The starting design was an antibody Fv set against a largely helical, basic face of the molecular chaperone DnaJ from Cytophagia, possibly a single domain of it. Structures and outcomes were all computed, so every statement about binding is a prediction. Residues are numbered sequentially along each chain.

Target: MTWKEYLISKKIDPDRFKSGNNRLFREFDLLFSQVHPDSFTAQKLYLINKIRRLYKLEPEDKKTVEAPAKKPKPKMAPRIKK

Starting design: VH: QVQLQESGPGLVKPSETLSLTCTVSGGSNSSEFIERGWIRQPPGKGLEWIGSILGEESTDYNPSLKSRVTISVDTSKNQFSLKMNSMTAADTAVYYCARDGNTFGSPLSDNDPDGFAYWGQGTLVTVSS VL: QSALTQPPSVSGAPGQRVAISCTGSSADDDDETLWHWYQQLPRTAPKLLIYGSSNRPSGVPDRFSGSQSGTSASLVITGLQPEDEADYFCQSDDGFSADEVFGTGTKVTVL

Co-folded model of the target and the binder:
């Protein structure tokens, strides 16, 4: 699993993160290459959650066919496509 | 060390806008990972999260309040603010500002609490004609 | 949206153990939710007691402990003392929707 694939799986926009905080992006890319993804998540969970809030992966715009809509907050995230 | 103090009017008329400011003193930093929040508590009731700002621009709001709430930061004064439009009697509450425990800008620090570690003393806002 | 469900009150004698449950409605069984606990003494601001489900800030005694399982979190107080009589609130932070939700609150009474 690549660093970008991991970020997408956590609903983090890799391009926004890379542009917004390149130093941290590269530092975590290196750390991620050295440990199991589950270990990385366990070590960095609170930062991953804040990074997600800063660089949230948006659903593909314009095409709101899936209507993000008035449903209760489902725990299933939209399919990641960018 | 970090101290928070709410300021603003204690009385607001129905339909008017509440404007509160939180002044932060003592050891604050400018990390994008600092969360600043507003929480309220109606008399005799529980806590309700109003919203937060992460860093200087990333806001998240309670969905039930989102349409009438704005949170912002003034870094030059070490302050953050709450505006809440269209106040009603149901909005009468003690309003708290709060900040998470992030005291370092390093993502490698694991000593920082990620809950609201610092709270103001609270200010009662009454909505009455 | 909806507040997290907590029992309205629990009680215990000095030295006893009490537990407070906190249950989400729909979020869920996601390991990425973080749970926080706050103690509120009468007429004071809340104080952070437990963060990240099980961590204690500096100055919080080790008789306070937190845990999570599924959509629930639990605060345990062992060796109950008179100064523990307060209201206790949980808070969930799922980071995913960025909704932060407080629980309904639990009054702890020391008998």
């Amino acid at each position: 699993m690549t660093w970008k694939e991991y970020l997408i799986s956590k609903k983090i926009d890799p391009d926004r993160f890379k542009s917004g905080n390149n130093r941290l992006f590269r530092e975590f890319d290196l750390l991620f290459s050295q440990v199991h993804p589950d270990s990385f998540t366990a070590q960095k969970l609170y930062l991953i959650n804040k990074i997600r809030r800063l660089y949230k992966l948006e659903p593909e715009d314009k095409k709101t066919v899936e209507a993000p809509a008035k449903k209760p907050k489902p725990k299933m995230a939209p399919r990641i496509k960018k | 060390q970090v101290q928070l103090q709410e300021s603003g009017p204690g009385l607001v008329k129905p339909s008017e806008t509440l404007s509160l400011t939180c002044t932060v003193s003592g050891g604050s930093n400018s990390s994008e990972f600092i969360e600043r929040g507003w929480i309220r508590q109606p008399p005799g009731k529980g806590l309700e999260w109003i919203g937060s700002i992460l860093g200087e621009e990333s806001t998240d709001y309670n969905p039930s309040l989102k349409s009438r709430v704005t949170i912002s930061v003034d870094t030059s004064k070490n302050q953050f603010s709450l505006k809440m439009n269209s106040m009603t009697a149901a909005d009468t509450a003690v309003y708290y500002c709060a900040r998470d425990g992030n005291t370092f800008g390093s993502p490698l620090s694991d000593n920082d609490p990620d809950g609201f570690a610092y709270w103001g003393q609270g200010t009662l806002v009454t909505v009455s004609s | 949206q909806s507040a997290l469900t907590q029992p309205p009150s629990v009680s215990g004698a000095p030295g006893q153990r009490v537990a407070i449950s906190c249950t989400g409605s729909s979020a869920d069984d996601d390991d990425e939710t973080l749970w926080h606990w706050y103690q509120q003494l009468p007429r004071t601001a809340p104080k952070l007691l437990i963060y990240g489900s099980s961590n204690r800030p500096s100055g919080v005694p080790d008789r306070f402990s937190g845990s999570q399982s599924g959509t629930s979190a639990s605060l345990v107080i062992t060796g109950l003392q008179p100064e523990d009589e307060a209201d206790y609130f949980c808070q969930s932070d799922d980071g995913f929707s960025a909704d932060e939700v407080f629980g309904t609150g639990t009054k702890v009474t020391v008998l």

Heavy-chain Phe33 lay among target Leu24, Leu47, Ile51 and Leu54. Acidic residues from both antibody chains paired with target Lys10, Lys50, Arg52 and Arg53, while CDR-H3 and CDR-L1 met at target Tyr46.

Round 1 changed heavy-chain glutamate 35 to glycine, light-chain serine 26 to tyrosine and light-chain glycine 95 to tryptophan. Glu35 had formed a salt bridge with target Arg53, Ser26 had no stable contact, and Gly95 grazed target Asn49 and Arg52. By the model, the variant was less likely to bind. It could not be placed reliably, perhaps owing to the lost charge pair or crowding by tryptophan.

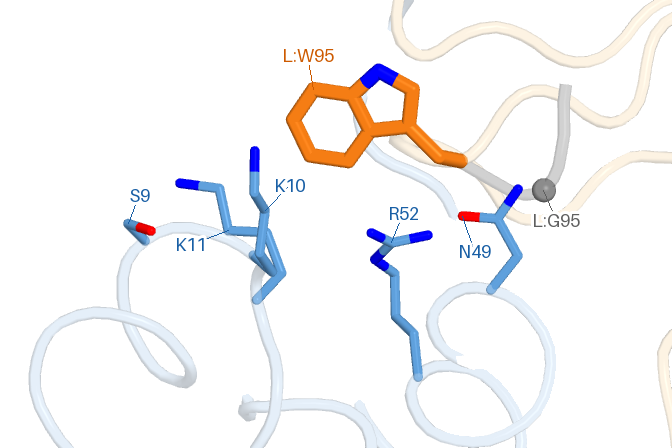
Light-chain glycine 95 to tryptophan near target Asn49 and Arg52, with the old side chain gray, the new orange and target residues blue. Here and below, any dashes link polar atoms that lie close in one sampled model; the text goes by what most predictions agree on, which may be fewer bonds.

Round 2 changed heavy-chain leucine 54 to aspartate, heavy-chain aspartate 60 to alanine and light-chain glutamate 32 to tyrosine. The leucine had rested on target Lys50, Arg53 and Leu54, Asp60 paired with target Arg53, and Glu32 with target Lys10 and Arg52. Predicted binding became far less likely. No dependable pose emerged, plausibly because nonpolar contact and salt bridges went together.

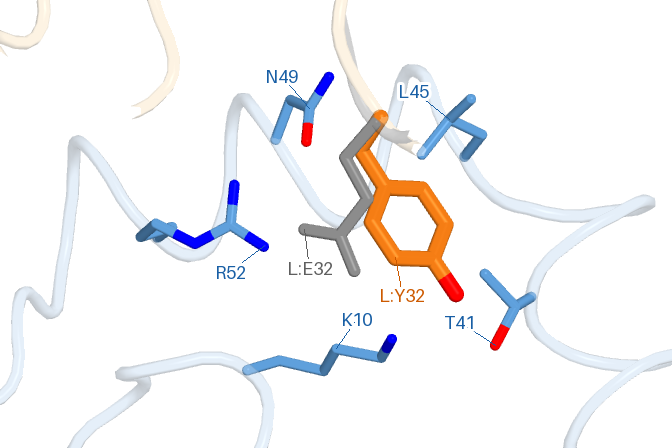
Light-chain glutamate 32 to tyrosine, overlaid on the earlier pose, with target Lys10, Leu45, Asn49 and Arg52.

Round 3 changed heavy-chain glutamate 57 to serine, heavy-chain serine 58 to threonine and light-chain aspartate 28 to glutamate. Only Ser58 had engaged the target, hydrogen-bonding to its Arg53 backbone. The prediction held about level. Thr58 leaned on target Leu54 instead, apparently an even trade, and the starting design was kept.

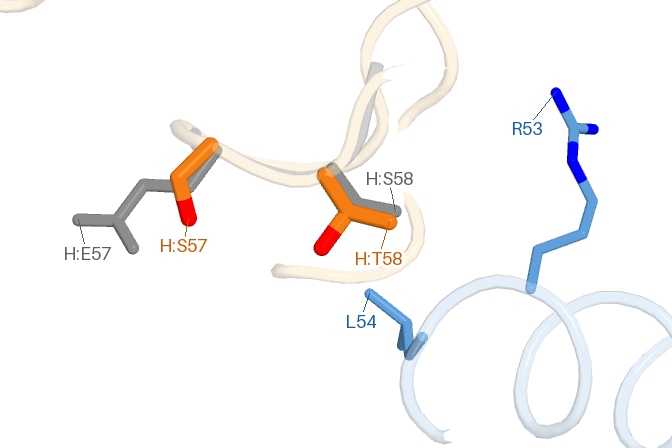
Heavy-chain serine 58 to threonine and glutamate 57 to serine, with target Arg53 and Leu54.

Round 4 changed heavy-chain glycine 105 to valine and light-chain aspartate 31 to tyrosine. Gly105 had no lasting contact, and Asp31 brushed target Leu45. The model rated this variant more likely to bind, and it became the working design. The pose shifted, but neither new residue held the target, leaving the gain unexplained.

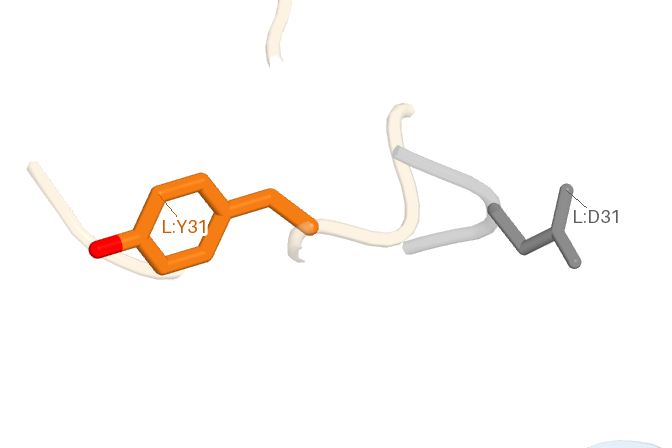
Light-chain aspartate 31 to tyrosine, overlaid on the new pose, with no target residue close enough to draw.

Round 5 changed heavy-chain leucine 54 to asparagine and aspartate 100 to asparagine. The leucine had covered target Lys50, Arg53 and Leu54, and Asp100 formed a salt bridge with target Lys50. Binding was far less likely by the model. Asn54 retained only target Leu54, and Asn100 scarcely reached target Lys50. Neutral amides probably replaced neither the nonpolar surface nor the charge.

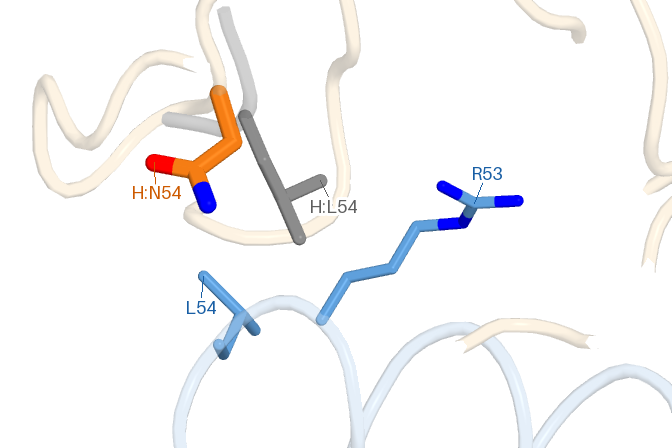
Heavy-chain leucine 54 to asparagine, overlaid on the new pose, with target Arg53 and Leu54.

Round 6 changed heavy-chain phenylalanine 33 to tyrosine, serine 52 to alanine and serine 109 to threonine. Phe33 had occupied the hydrophobic patch, Ser52 grazed target Arg53, and Ser109 by now had no stable contact. The variant was predicted less likely to bind. In a different pose, Tyr33 hydrogen-bonded to target Glu27 and left target Lys50, Ile51 and Leu54, while the Thr109 backbone bonded to target Lys44. The added hydroxyl may have suited the patch poorly.

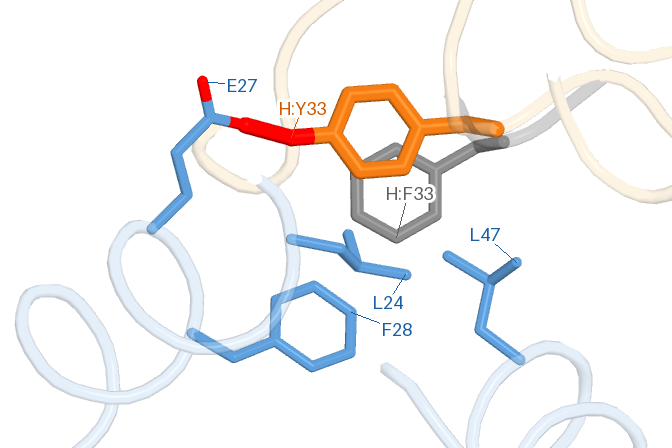
Heavy-chain phenylalanine 33 to tyrosine, overlaid on the new pose, with target Leu24, Glu27, Phe28 and Leu47.

Round 7 changed heavy-chain serine 58 to proline, heavy-chain asparagine 111 to serine and light-chain serine 97 to threonine. Of these, only Ser58 had held the target, at its Arg53 backbone. Modelled binding was about as likely as before, and the working design stayed. Pro58 lay against target Leu54, again suggesting that the hydrogen bond was replaceable.

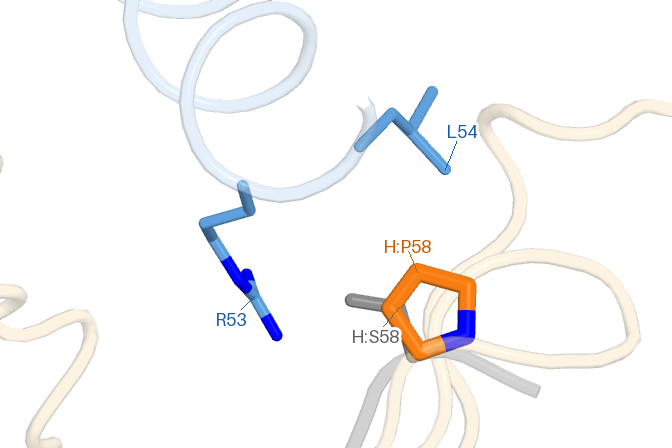
Heavy-chain serine 58 to proline, with target Arg53 and Leu54.

Round 8 changed heavy-chain phenylalanine 33 to alanine, serine 52 to leucine and aspartate 110 to methionine. Beyond the hydrophobic contacts of Phe33, Ser52 had skimmed target Arg53, and Asp110 target Gln43 and Lys44. The model judged binding less likely. Met110 settled on target Gln43, but Ala33 only brushed target Leu47, probably too small to cover the patch.

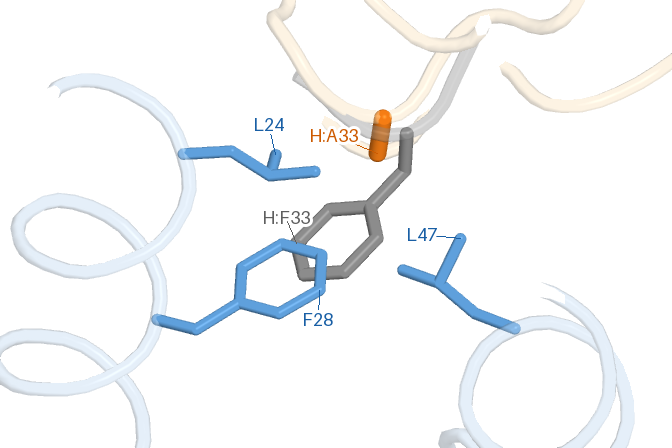
Heavy-chain phenylalanine 33 to alanine, overlaid on the new pose, with target Leu24, Phe28 and Leu47.

Round 9 changed heavy-chain serine 30 to lysine and serine 58 to asparagine. Ser30 had grazed target Lys75, and Ser58 bonded to the target Arg53 backbone. The prediction hardly moved, so neither was kept. Lys30 found no steady partner, while Asn58 preserved the bond and added target Leu54, further evidence of a tolerant position.

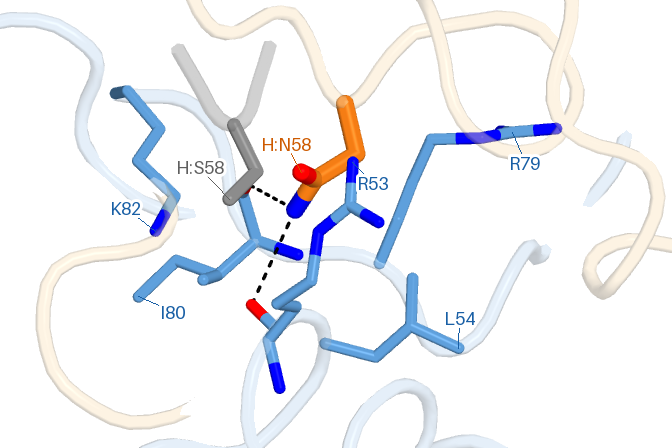
Heavy-chain serine 58 to asparagine, with target Arg53 and Leu54.

Round 10 changed heavy-chain glutamate 57 to tyrosine and light-chain leucine 34 to asparagine. Glu57 had been free of the target, whereas Leu34 rested on target Leu45 and Tyr46. The variant was about equally likely to bind by the model and was set aside. Tyr57 stayed unengaged and Asn34 made only glancing contact, so the leucine's packing seemed dispensable.

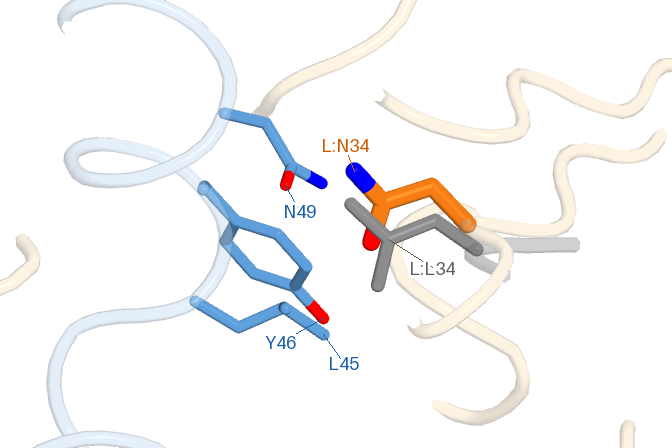
Light-chain leucine 34 to asparagine, with target Leu45, Tyr46 and Asn49.

Round 11 changed heavy-chain proline 107 to alanine and leucine 108 to phenylalanine. In the working design, Pro107 had no stable contact and Leu108 just reached target Lys44. Predicted binding became more likely, and both substitutions were carried forward. Ala107 made backbone hydrogen bonds to target Glu27 and Lys44 and nestled against target Phe28. Phe108 lay on target Glu27, and heavy-chain Val105 reached target Arg23, Leu24 and Leu47. Removing proline frees a backbone amide, which may have helped CDR-H3 settle, though the aromatic ring could also have contributed.

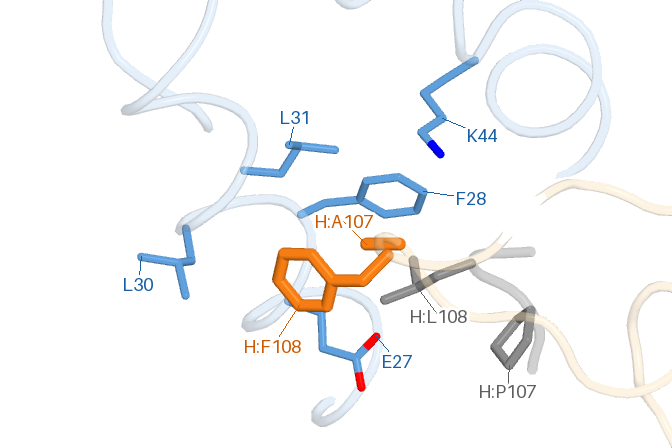
Heavy-chain proline 107 to alanine and leucine 108 to phenylalanine, overlaid on the new pose, with target Glu27, Phe28, Leu31 and Lys44.

Round 12 changed heavy-chain serine 52 to lysine, leucine 54 to asparagine and phenylalanine 104 to tyrosine. Ser52 had brushed target Arg53, the leucine covered target Lys50, Arg53 and Leu54, and Phe104 rested on target Arg23. This combination was less likely to bind, by the model. Tyr104 added a hydrogen bond to target Arg23, but Lys52 sat near the like-charged target Arg53, which lost its salt bridge with heavy-chain Asp60. Repulsion and the reduced packing of Asn54 were both plausible causes.

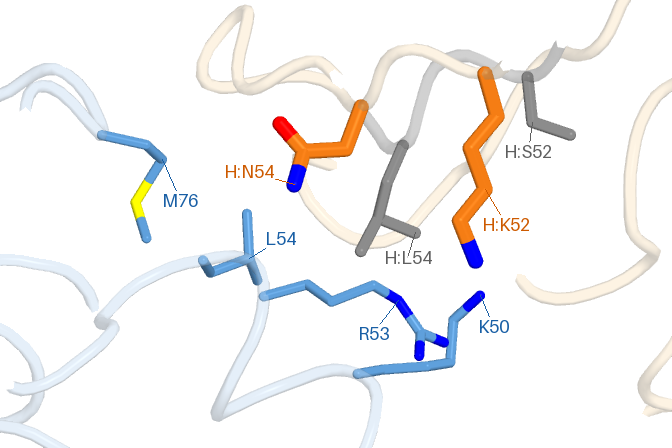
Heavy-chain leucine 54 to asparagine and serine 52 to lysine, with target Lys50, Arg53 and Leu54.

Round 13 changed heavy-chain glutamate 32 to isoleucine, serine 58 to threonine and aspartate 112 to asparagine. Glu32 had hydrogen-bonded to target Asn21 and Tyr55 and touched target Leu54. Ser58 bonded to the target Arg53 backbone, and Asp112 grazed target Tyr46. The model found binding more likely, making this the working design. Ile32 and Thr58 both met target Leu54, while Asn112, joined by heavy-chain Phe33 and Phe104, contacted target Leu47. Better coverage of these leucines may have outweighed the lost hydrogen bonds, although no substitution was isolated.

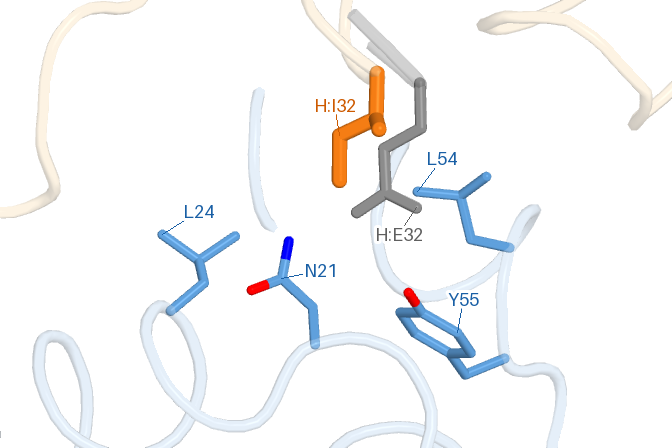
Heavy-chain glutamate 32 to isoleucine, with target Asn21, Leu24, Leu54 and Tyr55.

Round 14 changed heavy-chain aspartate 100 to glycine and asparagine 102 to aspartate. Asp100 had paired with target Lys50, and Asn102 lightly touched target Leu47 and Lys50. The variant was far less likely to bind in the model. Neither new residue held the target, and nearby packing loosened. As in round 5, the loss suggested that the charge was needed at position 100.

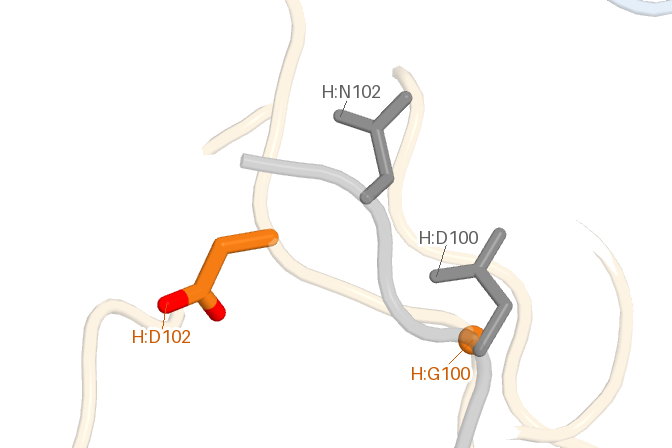
Heavy-chain aspartate 100 to glycine and asparagine 102 to aspartate, overlaid on the new pose, with no target residue close enough to draw.

Round 15 changed heavy-chain proline 113 to isoleucine and aspartate 114 to serine. Pro113 had no lasting contact, while Asp114 lay on target Tyr46 and paired with target Lys50. Binding was predicted to be less likely. Ser114 kept the tyrosine contact and Ile113 grazed it, but the salt bridge vanished and heavy-chain Phe104 left target Leu24 and Leu47. Lost charge or a reshaped loop could have been responsible.

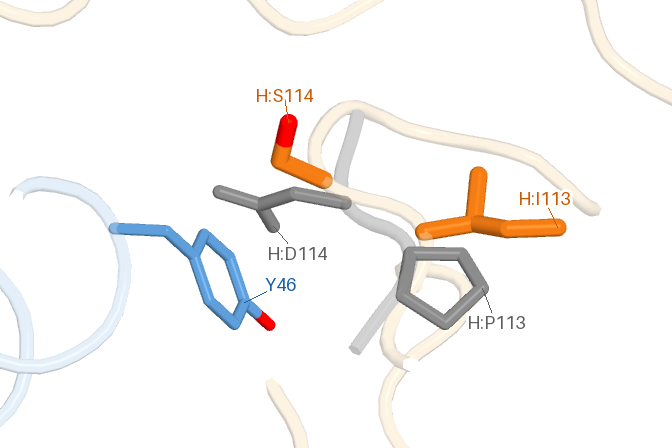
Heavy-chain aspartate 114 to serine and proline 113 to isoleucine, overlaid on the new pose, with target Tyr46.

Round 16 changed light-chain tyrosine 51 to isoleucine and asparagine 55 to glycine. Framework Tyr51 had rested on target Tyr46, and Asn55 hydrogen-bonded to it. The modelled likelihood of binding was essentially unchanged, and neither was adopted. Ile51 maintained the packing and Gly55 lost the bond, which apparently mattered little.

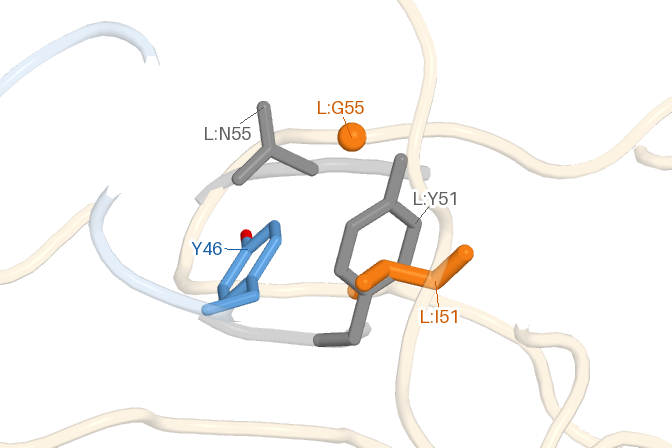
Light-chain tyrosine 51 to isoleucine and asparagine 55 to glycine, with target Tyr46.

The best design was that of round 13, which also carried the substitutions from rounds 4 and 11. By the model it was far more likely to bind than the starting design, with a moderately confident interface.

Final design: VH: QVQLQESGPGLVKPSETLSLTCTVSGGSNSSIFIERGWIRQPPGKGLEWIGSILGEETTDYNPSLKSRVTISVDTSKNQFSLKMNSMTAADTAVYYCARDGNTFVSAFSDNNPDGFAYWGQGTLVTVSS VL: QSALTQPPSVSGAPGQRVAISCTGSSADDDYETLWHWYQQLPRTAPKLLIYGSSNRPSGVPDRFSGSQSGTSASLVITGLQPEDEADYFCQSDDGFSADEVFGTGTKVTVL

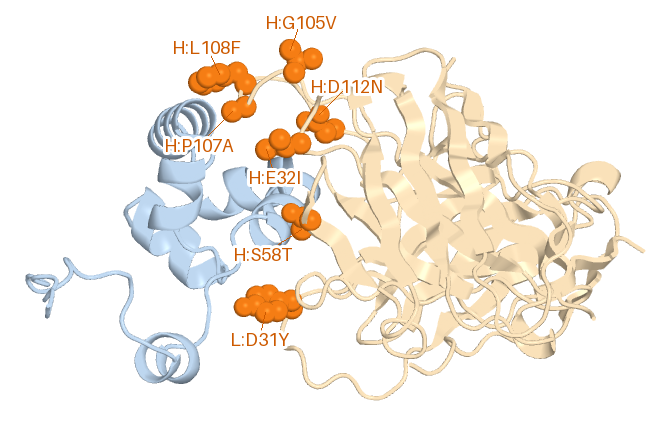
The final complex, with the target pale blue, the binder pale orange and side chains differing from the start as orange spheres.

Although substitutions were always tested in groups, the predictions favored acidic partners for the target's basic residues: heavy-chain Asp100 and Asp114 for Lys50, and heavy-chain Glu35 and Asp60 for Arg53. They favored nonpolar cover of the target's leucine-rich patch by heavy-chain Ile32, Phe33, Leu54 and Phe104, with Ala107 and Phe108 extending to target Glu27, Phe28 and Leu31. Heavy-chain positions 57 and 58 and light-chain positions 34, 51 and 55 appeared tolerant. The predictions argued against removing those acids, making heavy-chain Leu54 polar, shrinking or hydroxylating heavy-chain Phe33, and placing a positive charge beside target Arg53.